Interviewer: The surface in play is a mix of strands and loops, crowded with arginines and lysines. Among them lie a few hydrophobic side chains, some glycines that leave backbone exposed, and a pair of prolines. It belongs to an SH3 domain-containing protein from Actinomadura, and the binder laid over it is a nanobody, numbered here straight along its chain. Structures and outcomes alike are computed: any change in binding is a forecast, not a measurement. These are the two starting sequences.

Target: MRSTIRTGIALSISGLATGGLALLAPASEAQVTTAPTSVAVAQRPPVCRYTVEARHGLHVRQKPGGRILGVLPNGKIIFADCRATHGWVQLRGGVKQKFVGKYVAHRYLARY

Starting nanobody: EVQLVESGGGLVQAGGSLRLSCVASGIIIAYSLLAWYRQPPGNERDWVATIMRGRAHYADSVKGRFTVSRDNAKNTLYLQMNSLEPEDTATYYCWDSLAMIWGQGTLVTVSS

This is the structural model for those sequences.
Amino acid sequence: MRSTIRTGIALSISGLATGGLALLAPASEAQVTTAPTSVAVAQRPPVCRYTVEARHGLHVRQKPGGRILGVLPNGKIIFADCRATHGWVQLRGGVKQKFVGKYVAHRYLARY
Amino acid sequence: EVQLVESGGGLVQAGGSLRLSCVASGIIIAYSLLAWYRQPPGNERDWVATIMRGRAHYADSVKGRFTVSRDNAKNTLYLQMNSLEPEDTATYYCWDSLAMIWGQGTLVTVSS
């Protein structure tokens, strides 16, 4: 009952006295993992710079092919994913906040 | 934990200058698409400037007056604002496209 906490701690001890073999190079390297798993920034697709080439403007959509949220003017410089998925790219920058993360048809974008 | 913290806002007379800072932690800004946005009172958050790999782009309303830059050693994004106008009054936000995270904002008030 009260002696519940099985002193798993005891093991931690293992750390202290156990010289044996532990001296081989790297005991200390085990702690190197204190290096933070720095920010994982690499999981996002690359972002490209585009000019909008749509004479009457380019619809911004909630989802690929979905509800229209607004229009980007012809000639606007914007930032979006470099790769399209089924002809659509996600907006990443150069647009109003409400359009960040929303979609436009890639065919109306020219690399810039 | 990823954080962006803006500072440098305040009250300034029309024609004056301010420099905003955005200090990032938990990410390496050198590899990011970073942006400044602003939200005028009672309005939506609008794009101001973007920097990616040393290239900067600006909204037409601030072109020639504002300069975005970054110091990779300090992991800090800057916005130098010159020739300020009352219409520049807003809360200014830092945004990182890779982390998809906003800062808390810093208020800039430009008085006539």
């Amino acid at each position: 009952m009260r002696s519940t906490i099985r002193t798993g701690i005891a093991l931690s001890i293992s750390g202290l006295a156990t010289g044996g073999l532990a001296l081989l190079a790297p005991a200390s390297e085990a702690q190197v993992t204190t290096a933070p798993t720095s920010v994982a920034v690499a999981q996002r697709p690359p972002v490209c710079r585009y000019t909008v080439e749509a004479r009457h403007g380019l619809h911004v959509r909630q989802k690929p092919g979905g509800r229209i949220l607004g229009v980007l003017p012809n000639g606007k410089i914007i930032f979006a994913d470099c790769r399209a998925t089924h002809g659509w790219v996600q907006l990443r920058g150069g647009v109003k906040q409400k359009f960040v993360g929303k979609y436009v048809a890639h065919r109306y974008l020219a690399r810039y | 934990e990823v954080q962006l913290v803006e500072s440098g806002g305040g009250l300034v007379q029309a024609g004056g200058s301010l420099r905003l800072s955005c200090v990032a932690s938990g990410i390496i800004i050198a590899y990011s698409l970073l942006a400044w946005y602003r939200q005028p009172p009672g309005n939506e958050r609008d794009w101001v400037a973007t920097i990616m790999r040393g290239r900067a782009h600006y909204a037409d309303s601030v072109k020639g007056r504002f300069t975005v830059s970054r110091d990779n050693a300090k992991n800090t994004l800057y916005l130098q604002m010159n020739s300020l106008e009352p219409e520049d009054t807003a809360t200014y936000y830092c945004w990182d496209s890779l982390a998809m995270i906003w800062g808390q904002g810093t208020l800039v008030t430009v008085s006539s």

Interviewer: What holds the starting complex together in the model?

Designer: Three areas. The binder's framework works along the target's Val95 to Lys98, where the binder's Glu44 forms a salt bridge with the target's Lys98. The second loop, CDR2, lies over the target's Phe79 and Arg49. The third, CDR3, runs past the target's Arg44 and Val100. One awkward spot is the binder's Arg55, which sits close to the target's Arg49, like charge facing like.

Interviewer: Start in CDR3, then, with asparagine in place of Leu98. What does that do?

Designer: Predicted binding is improved, so this mutant becomes the incumbent. Leu98 packs on the target's Arg44 and reaches it with a backbone hydrogen bond. Asn98 still packs there, but its side chain now hydrogen-bonds to the backbone of the target's Pro45, and its own backbone bonds to Arg92. A polar side chain probably suits this polar edge better than leucine does.

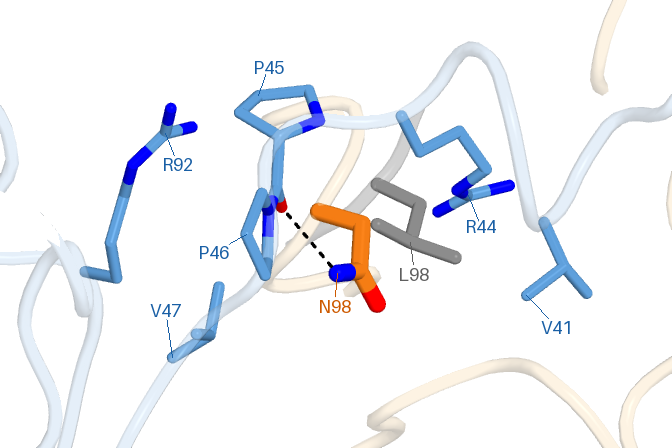
Asparagine (orange) in place of Leu98 (gray), beside the target's Arg44, Pro45 and Arg92 (blue). Each close-up shows one of several predicted models, with close polar atoms joined by dashes; a bond that most other predictions lack is treated as absent in the text.

Interviewer: Two positions earlier in CDR3 is an aspartate. Take glycine in place of Asp96.

Designer: Predicted binding is greatly reduced, and the incumbent stays. Asp96 makes a salt bridge with the target's Arg44. Glycine has no side chain to replace it, and the model no longer settles on a trustworthy placement, so there are no new contacts to read. Losing the negative charge is the likely cause.

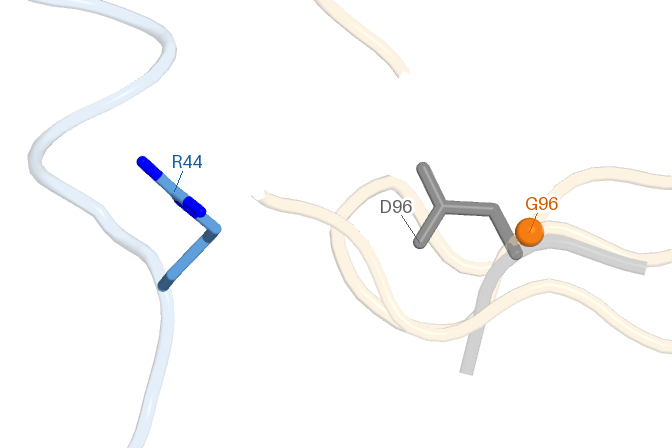
Glycine in place of Asp96, near the target's Arg44.

Interviewer: And arginine in place of Asp96, which keeps a charge but flips its sign?

Designer: The modelled interface deteriorates badly, and the incumbent is kept. Again the complex has no reliable placement. The salt bridge to the target's Arg44 gives way to a positive side chain at a positive site, so repulsion is a reasonable inference.

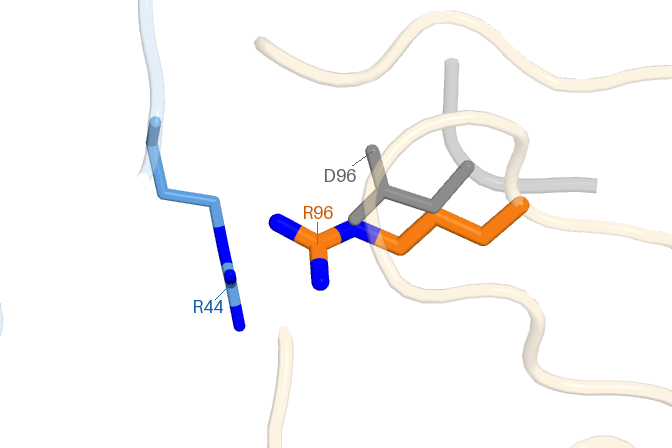
Arginine in place of Asp96, near the target's Arg44.

Interviewer: Now a triple mutant spread over all three loops: alanine in place of Ser32, serine in place of Thr50 and threonine in place of Asp96.

Designer: Predicted binding falls a long way, so nothing is carried forward. Ser32 has only a marginal contact with the target's Arg44, and Ala32 has none that lasts. Ser50 still packs on the target's Phe79, as Thr50 does. Thr96 loses the salt bridge to Arg44. The whole pose shifts as well, and the framework loses a backbone hydrogen bond to the target's Gln97. The missing acid at 96 is a plausible contributor, but three mutations arrive together and none can be blamed alone.

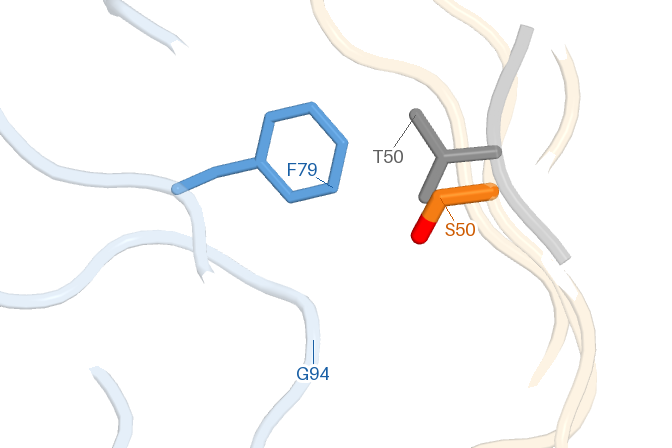
Serine in place of Thr50, near the target's Phe79 and Gly94.

Interviewer: Take position 50 by itself. What about phenylalanine in place of Thr50, in CDR2?

Designer: Predicted binding is reduced; the incumbent holds. That is not obvious from the contacts. Thr50 packs on the target's Phe79, while Phe50 packs there and on Gly93 and Gly94 too. The binder's Glu44 even gains a salt bridge with the target's Lys96. Against that, the binder's Trp47 leaves Phe79 and Asn98 loses its backbone hydrogen bond to Arg92. The contact list does not settle why the balance is negative.

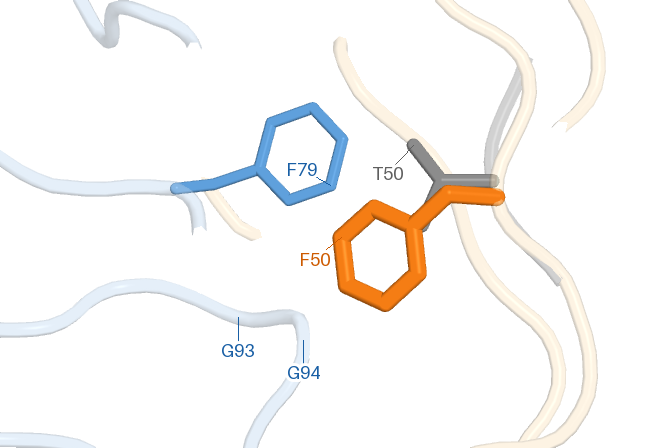
Phenylalanine in place of Thr50, near the target's Phe79, Gly93 and Gly94.

Interviewer: Another triple: asparagine in place of Leu33 in CDR1, with serine in place of Asp96 and threonine in place of Ser97 in CDR3.

Designer: This mutant is predicted to bind less well, and the incumbent remains. Leu33 packs on the target's Val47, which Asn33 only grazes. Ser96 has no lasting contact where Asp96 has its salt bridge with Arg44. Thr97 packs on Val47 and Arg92 but gives up a backbone hydrogen bond to Arg92. A polar group against valine and a lost charge pair both look unfavorable, though their shares can't be separated.

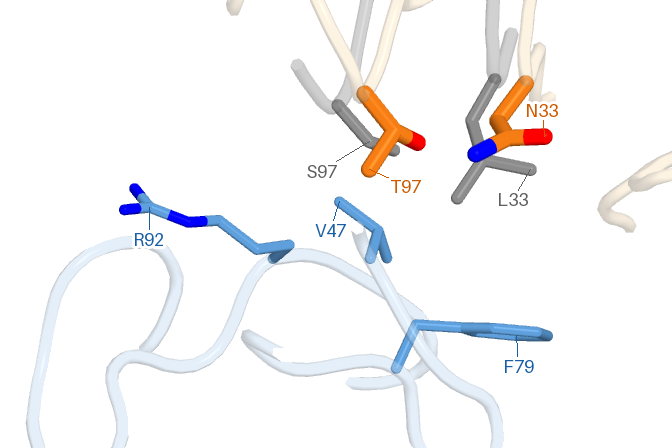
Threonine in place of Ser97 and asparagine in place of Leu33, near the target's Val47, Phe79 and Arg92.

Interviewer: Next, valine in place of Ile27, lysine in place of Arg55 and glycine in place of Asn98, all at once.

Designer: The modelled interface deteriorates, so the incumbent is unchanged. Position 27, in CDR1, has only a faint contact with the target's Arg44 either way. Lys55 remains a positive charge near the target's Arg49, just as Arg55 is. The visible loss is at 98: glycine gives up the hydrogen bonds to Pro45 and Arg92. Its missing side chain may matter most, but the mutant doesn't isolate it.

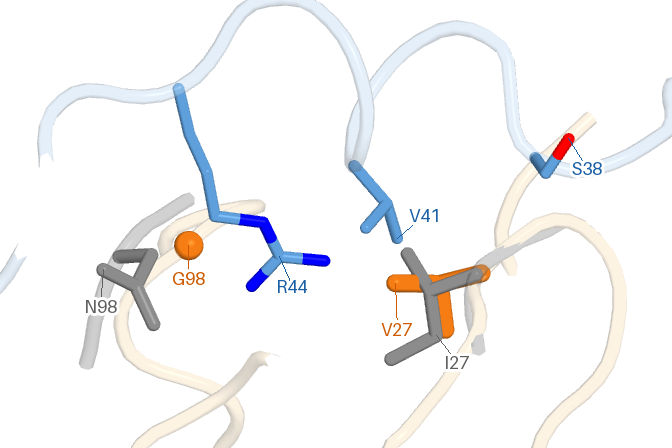
Glycine in place of Asn98 and valine in place of Ile27, with the old binder laid onto the new pose, near the target's Ser38, Val41 and Arg44.

Interviewer: Consider phenylalanine in place of His57, alanine in place of Ser97 and arginine in place of Met100.

Designer: Predicted binding is reduced, and the incumbent carries on. His57, in CDR2, hydrogen-bonds to the target's Arg49 and packs on Arg49 and Phe79; Phe57 keeps only the packing. Ala97 hardly meets Arg92, where Ser97 both packs and hydrogen-bonds through its backbone. Met100 packs on Arg92, while Arg100 packs on Arg44 with its charge close to both arginines. Added positive charge here is a likely handicap, but it comes with two other changes.

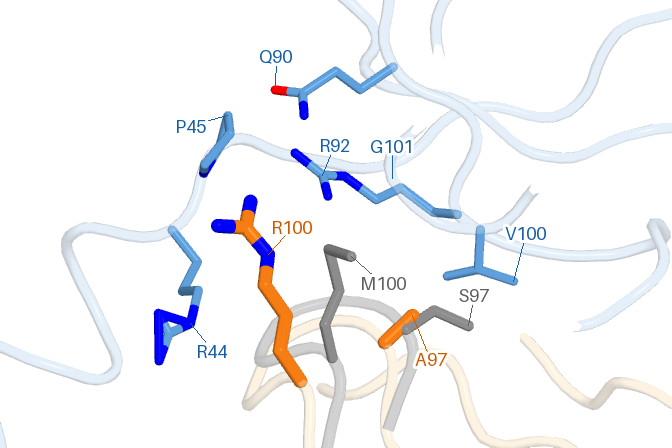
Arginine in place of Met100 and alanine in place of Ser97, near the target's Arg44, Arg92 and Val100.

Interviewer: What of proline in place of Arg55, which removes that like charge altogether?

Designer: The forecast is weaker binding, so Arg55 stays in the incumbent. Pro55 merely brushes the target's Arg49. The listed losses lie elsewhere: the binder's Tyr37 loses a hydrogen bond to the backbone of Gly94, its Arg45 loses one to Gln97, and its Asp46 loses a salt bridge with Lys96. Removing the clash is evidently not enough, and the contacts at 55 don't explain the distant losses.

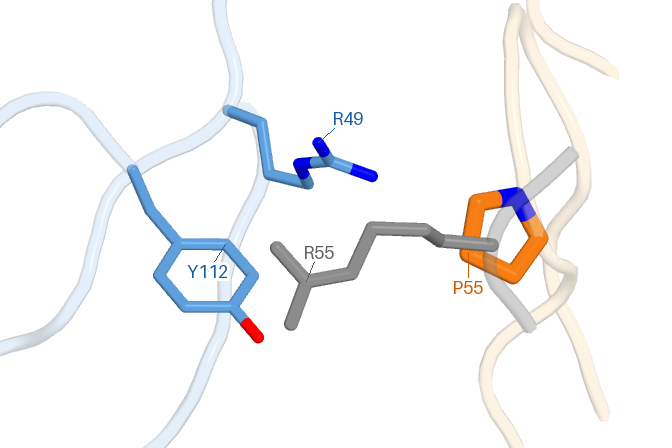
Proline in place of Arg55, near the target's Arg49 and Tyr112.

Interviewer: Then a triple with valine in place of Leu33, tyrosine in place of Thr50 and glutamate in place of Arg55.

Designer: Predicted binding is greatly improved, and all three mutations pass into the new incumbent. Val33 packs on the target's Val47 and Phe79. Tyr50 packs on Phe79, Gly93 and Gly94, and its side chain hydrogen-bonds to the backbone of Gly94. Glu55 turns the standoff with the target's Arg49 into a salt bridge. Opposite charges are the simplest reason to offer, though the gain belongs to the trio as a whole.

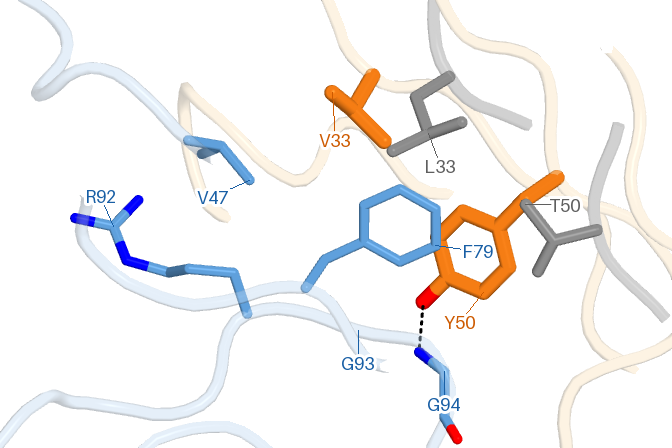
Tyrosine in place of Thr50 and valine in place of Leu33, near the target's Val47, Phe79, Gly93 and Gly94.

Interviewer: From that incumbent, try tyrosine in place of His57.

Designer: Predicted binding is essentially unchanged, so His57 is retained. Both side chains hydrogen-bond to the target's Arg49 and pack on it; Tyr57 adds packing on Phe79. Both are aromatic with a polar group, which probably explains why they are interchangeable here.

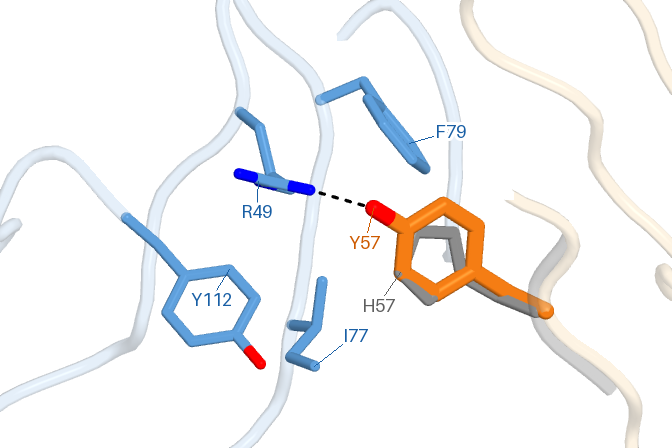
Tyrosine in place of His57, near the target's Arg49, Ile77 and Phe79.

Interviewer: Now glutamate in place of Tyr31 in CDR1, with methionine in place of Trp95 and tyrosine in place of Asn98 in CDR3.

Designer: The modelled interface deteriorates sharply, and the incumbent survives. Position 31 has little contact before or after. Trp95 hydrogen-bonds to the backbone of the target's Arg92 and packs on Val100; Met95 keeps only the packing. Tyr98 holds its ground on Arg44, Pro45, Val47 and Arg92. Methionine's inability to replace tryptophan's hydrogen bond is one possible factor, but the mutant can't assign the loss to it.

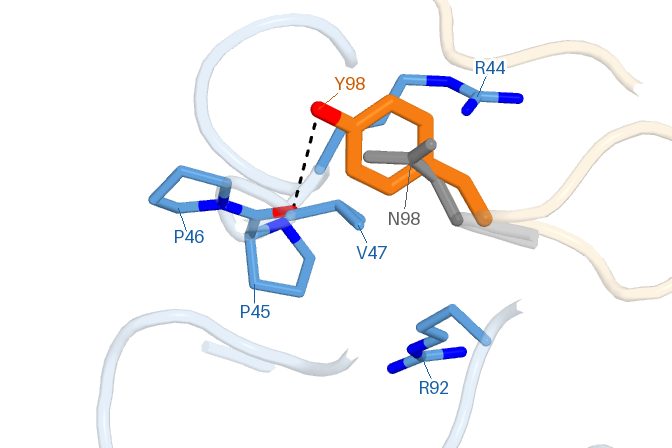
Tyrosine in place of Asn98, near the target's Arg44, Pro45, Val47 and Arg92.

Interviewer: Next come glutamate in place of Ser32, valine in place of Tyr50 and proline in place of Ala99.

Designer: A large drop in predicted binding, so the incumbent stands. Glu32 actually upgrades a hydrogen bond with the target's Arg44 to a salt bridge. Val50, however, keeps only Phe79 and loses Gly93 and Gly94, and Pro99 scarcely touches Arg44, on which Ala99 packs. The binder's Glu44 also loses its salt bridge with Lys96. An extra charge pair evidently doesn't rescue this combination, and which mutation does the damage stays open.

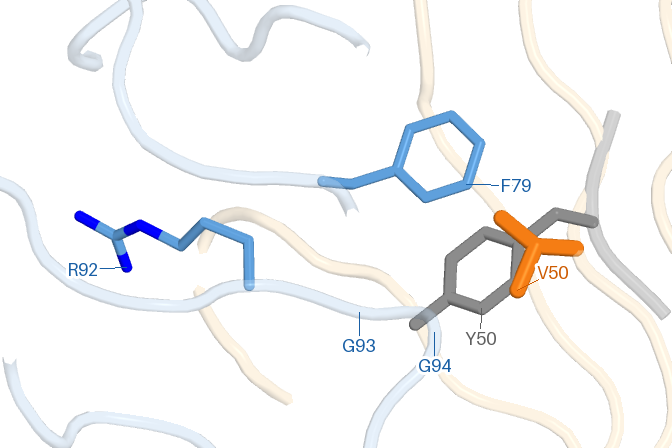
Valine in place of Tyr50, near the target's Phe79, Gly93 and Gly94.

Interviewer: What about serine in place of Ile28, threonine in place of Tyr50 and phenylalanine in place of Met52?

Designer: Predicted binding is improved, and this mutant becomes the incumbent, with threonine back at position 50. Ser28, in CDR1, loses a backbone hydrogen bond to the target's Arg44. Thr50 keeps Phe79 but gives up both glycines and the hydrogen bond to Gly94. Phe52 goes the other way: Met52 packs on Phe79 alone, while phenylalanine packs on Cys48, Arg49 and Phe79. A larger aromatic surface could outweigh the losses, but that is an inference about a joint change.

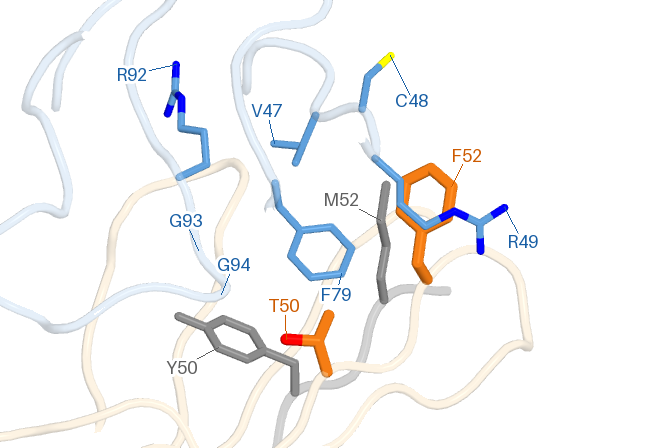
Phenylalanine in place of Met52 and threonine in place of Tyr50, near the target's Cys48, Arg49, Phe79 and Gly94.

Interviewer: Against that incumbent, how do isoleucine in place of Thr50, aspartate in place of Glu55 and leucine in place of Ile101 fare?

Designer: No real change is predicted, and the incumbent is kept. Ile50 packs on the target's Phe79 as Thr50 does. Asp55 preserves the salt bridge with Arg49, and position 101, in CDR3, has no steady contact in either form. Gains and losses elsewhere are mixed, including a lost salt bridge between the binder's Asp96 and Arg44. The exchanges are conservative, which fits the flat result.

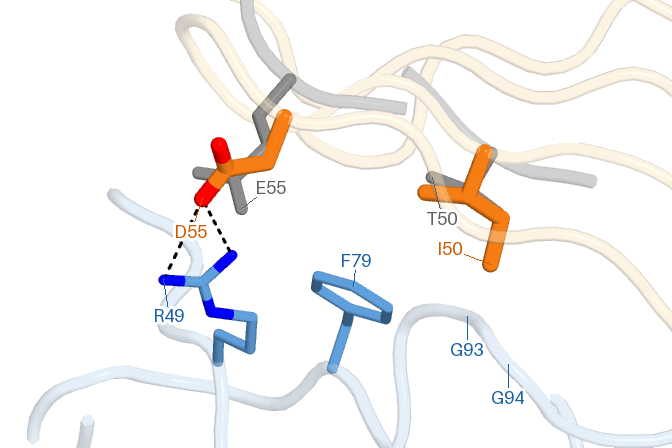
Isoleucine in place of Thr50 and aspartate in place of Glu55, near the target's Arg49 and Phe79.

Interviewer: Consider glycine in place of Tyr31, phenylalanine in place of His57 and arginine in place of Met100.

Designer: Predicted binding is reduced, so the incumbent doesn't move. Tyr31 makes only slight contact with the target's Arg44, and Gly31 makes none. Phe57 keeps its packing on Arg49, Ile77 and Phe79 but loses the hydrogen bond to Arg49. Arg100 still packs on Arg92, now with like charges close together. That repulsion and the missing hydrogen bond are both candidates, and they can't be told apart here.

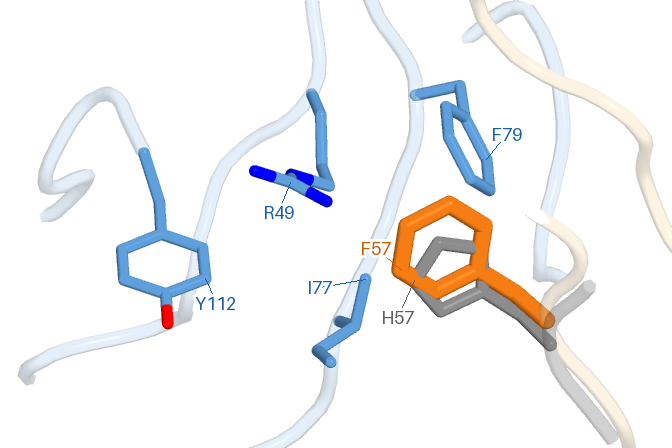
Phenylalanine in place of His57, near the target's Arg49, Ile77 and Phe79.

Interviewer: Back to CDR3 for a single mutation: methionine in place of Ala99.

Designer: Predicted binding holds level, and Ala99 remains. Alanine just grazes the target's Arg44, whereas Met99 packs on Gln43 and Arg44. In the same model, the binder's Asp96 loses its salt bridge with Arg44. The extra packing may simply be offset by that loss.

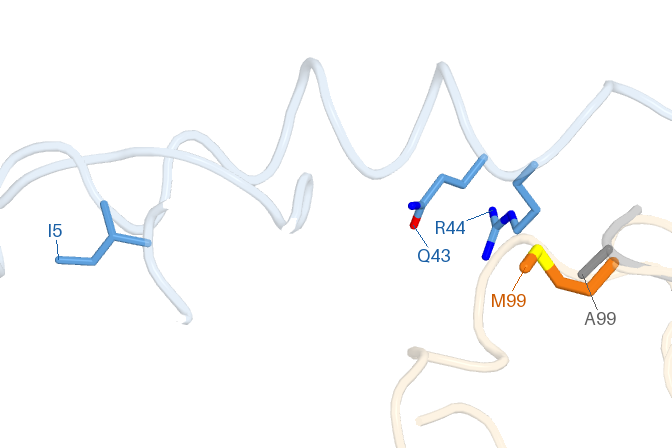
Methionine in place of Ala99, near the target's Gln43 and Arg44.

Interviewer: Then leucine in place of Ile27, asparagine in place of Asp96 and alanine in place of Asn98.

Designer: The modelled interface deteriorates, leaving the incumbent in place. Leu27 loses its packing on the target's Arg44, and Asn96 makes no steady contact in place of the salt bridge. Ala98 retains only the backbone hydrogen bond to Arg92, losing Pro45 and the packing on Arg44 and Val47. The pose shifts too. Asparagine is close to aspartate in size but uncharged, so the lost charge is a fair suspect among three.

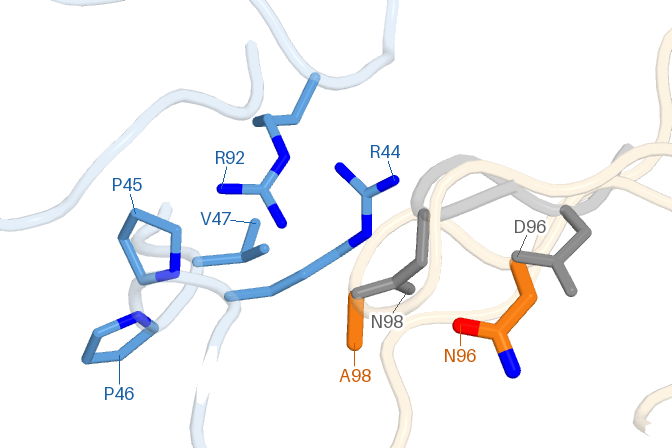
Alanine in place of Asn98 and asparagine in place of Asp96, near the target's Arg44, Pro45, Val47 and Arg92.

Interviewer: And serine in place of Ala99?

Designer: Predicted binding is about the same, so the incumbent is not replaced. Ser99 packs on the target's Arg44 a little more firmly than Ala99, while the neighboring Asn98 loses its packing on Val47. Serine and alanine are both small, which may be why so little changes.

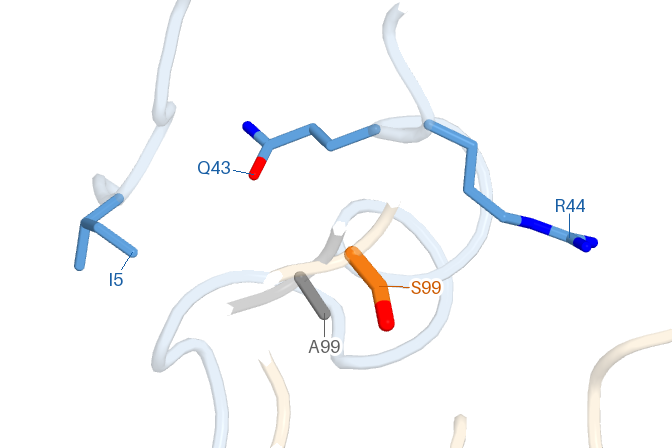
Serine in place of Ala99, near the target's Gln43 and Arg44.

Interviewer: So which design is the overall best?

Designer: The mutant that brings in Ser28 and Phe52 and restores Thr50, on top of Val33, Glu55 and Asn98. Its predicted binding is far better than the starting design's, and the model is confident of its interface.

Best design: EVQLVESGGGLVQAGGSLRLSCVASGISIAYSVLAWYRQPPGNERDWVATIFRGEAHYADSVKGRFTVSRDNAKNTLYLQMNSLEPEDTATYYCWDSNAMIWGQGTLVTVSS

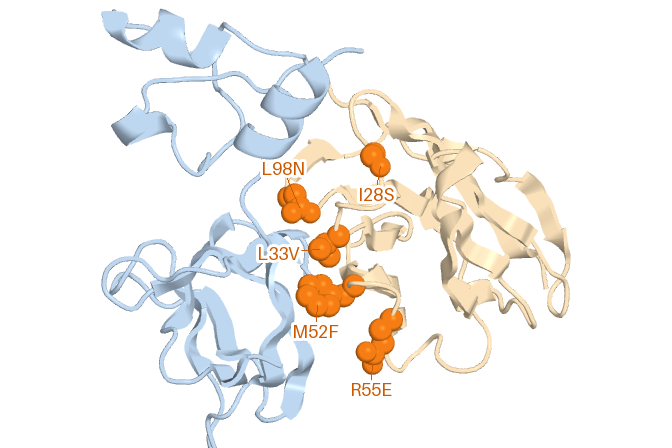
The whole complex, target pale blue and binder pale orange, with the side chains that differ from the start as orange spheres.

Interviewer: What, then, does this target want from a binder?

Designer: Above all, the predictions favor negative charge opposite its arginines and lysines. Asp96, facing the target's Arg44, has the clearest case: glycine or arginine alone is heavily penalized, and every mutant with serine, threonine or asparagine there also does worse. The modelled bridge does vanish in two mutants that hold level, so that contact isn't the whole story. At 55, facing Arg49, glutamate arrives within a large gain and aspartate sits in a mutant that holds level, while proline alone does worse. The framework acids Glu44 and Asp46 pair with Lys96 and Lys98 in the best design, but are never mutated.

Interviewer: And the uncharged positions?

Designer: Position 98 favors asparagine, whose side chain reaches the backbone of Pro45; it beats leucine on its own. Glycine, alanine and tyrosine appear there only in losing combinations. Near Val47 and Phe79, hydrophobic side chains look suitable: Val33 and Phe52 both come in with improvements, though never alone, and Asn33 belongs to a weaker mutant. Position 50 is subtler. Threonine serves well and isoleucine appears in a mutant that holds level, but phenylalanine alone is worse, so bulk isn't automatically useful. At 57, histidine and tyrosine are equivalent, and both hydrogen-bond to Arg49. Position 99 accepts alanine, serine or methionine.

Interviewer: What is best avoided?

Designer: Positive charge facing the target's arginines, first of all. Arginine at 96 is strongly disfavored by itself, and arginine at 100 occurs only in weaker mutants, though always with phenylalanine at 57. Replacing Trp95 also looks risky, on the evidence of one combined mutant. And contact counts alone are a poor guide: Phe50 touches more of the target than Thr50, yet is predicted to bind less well.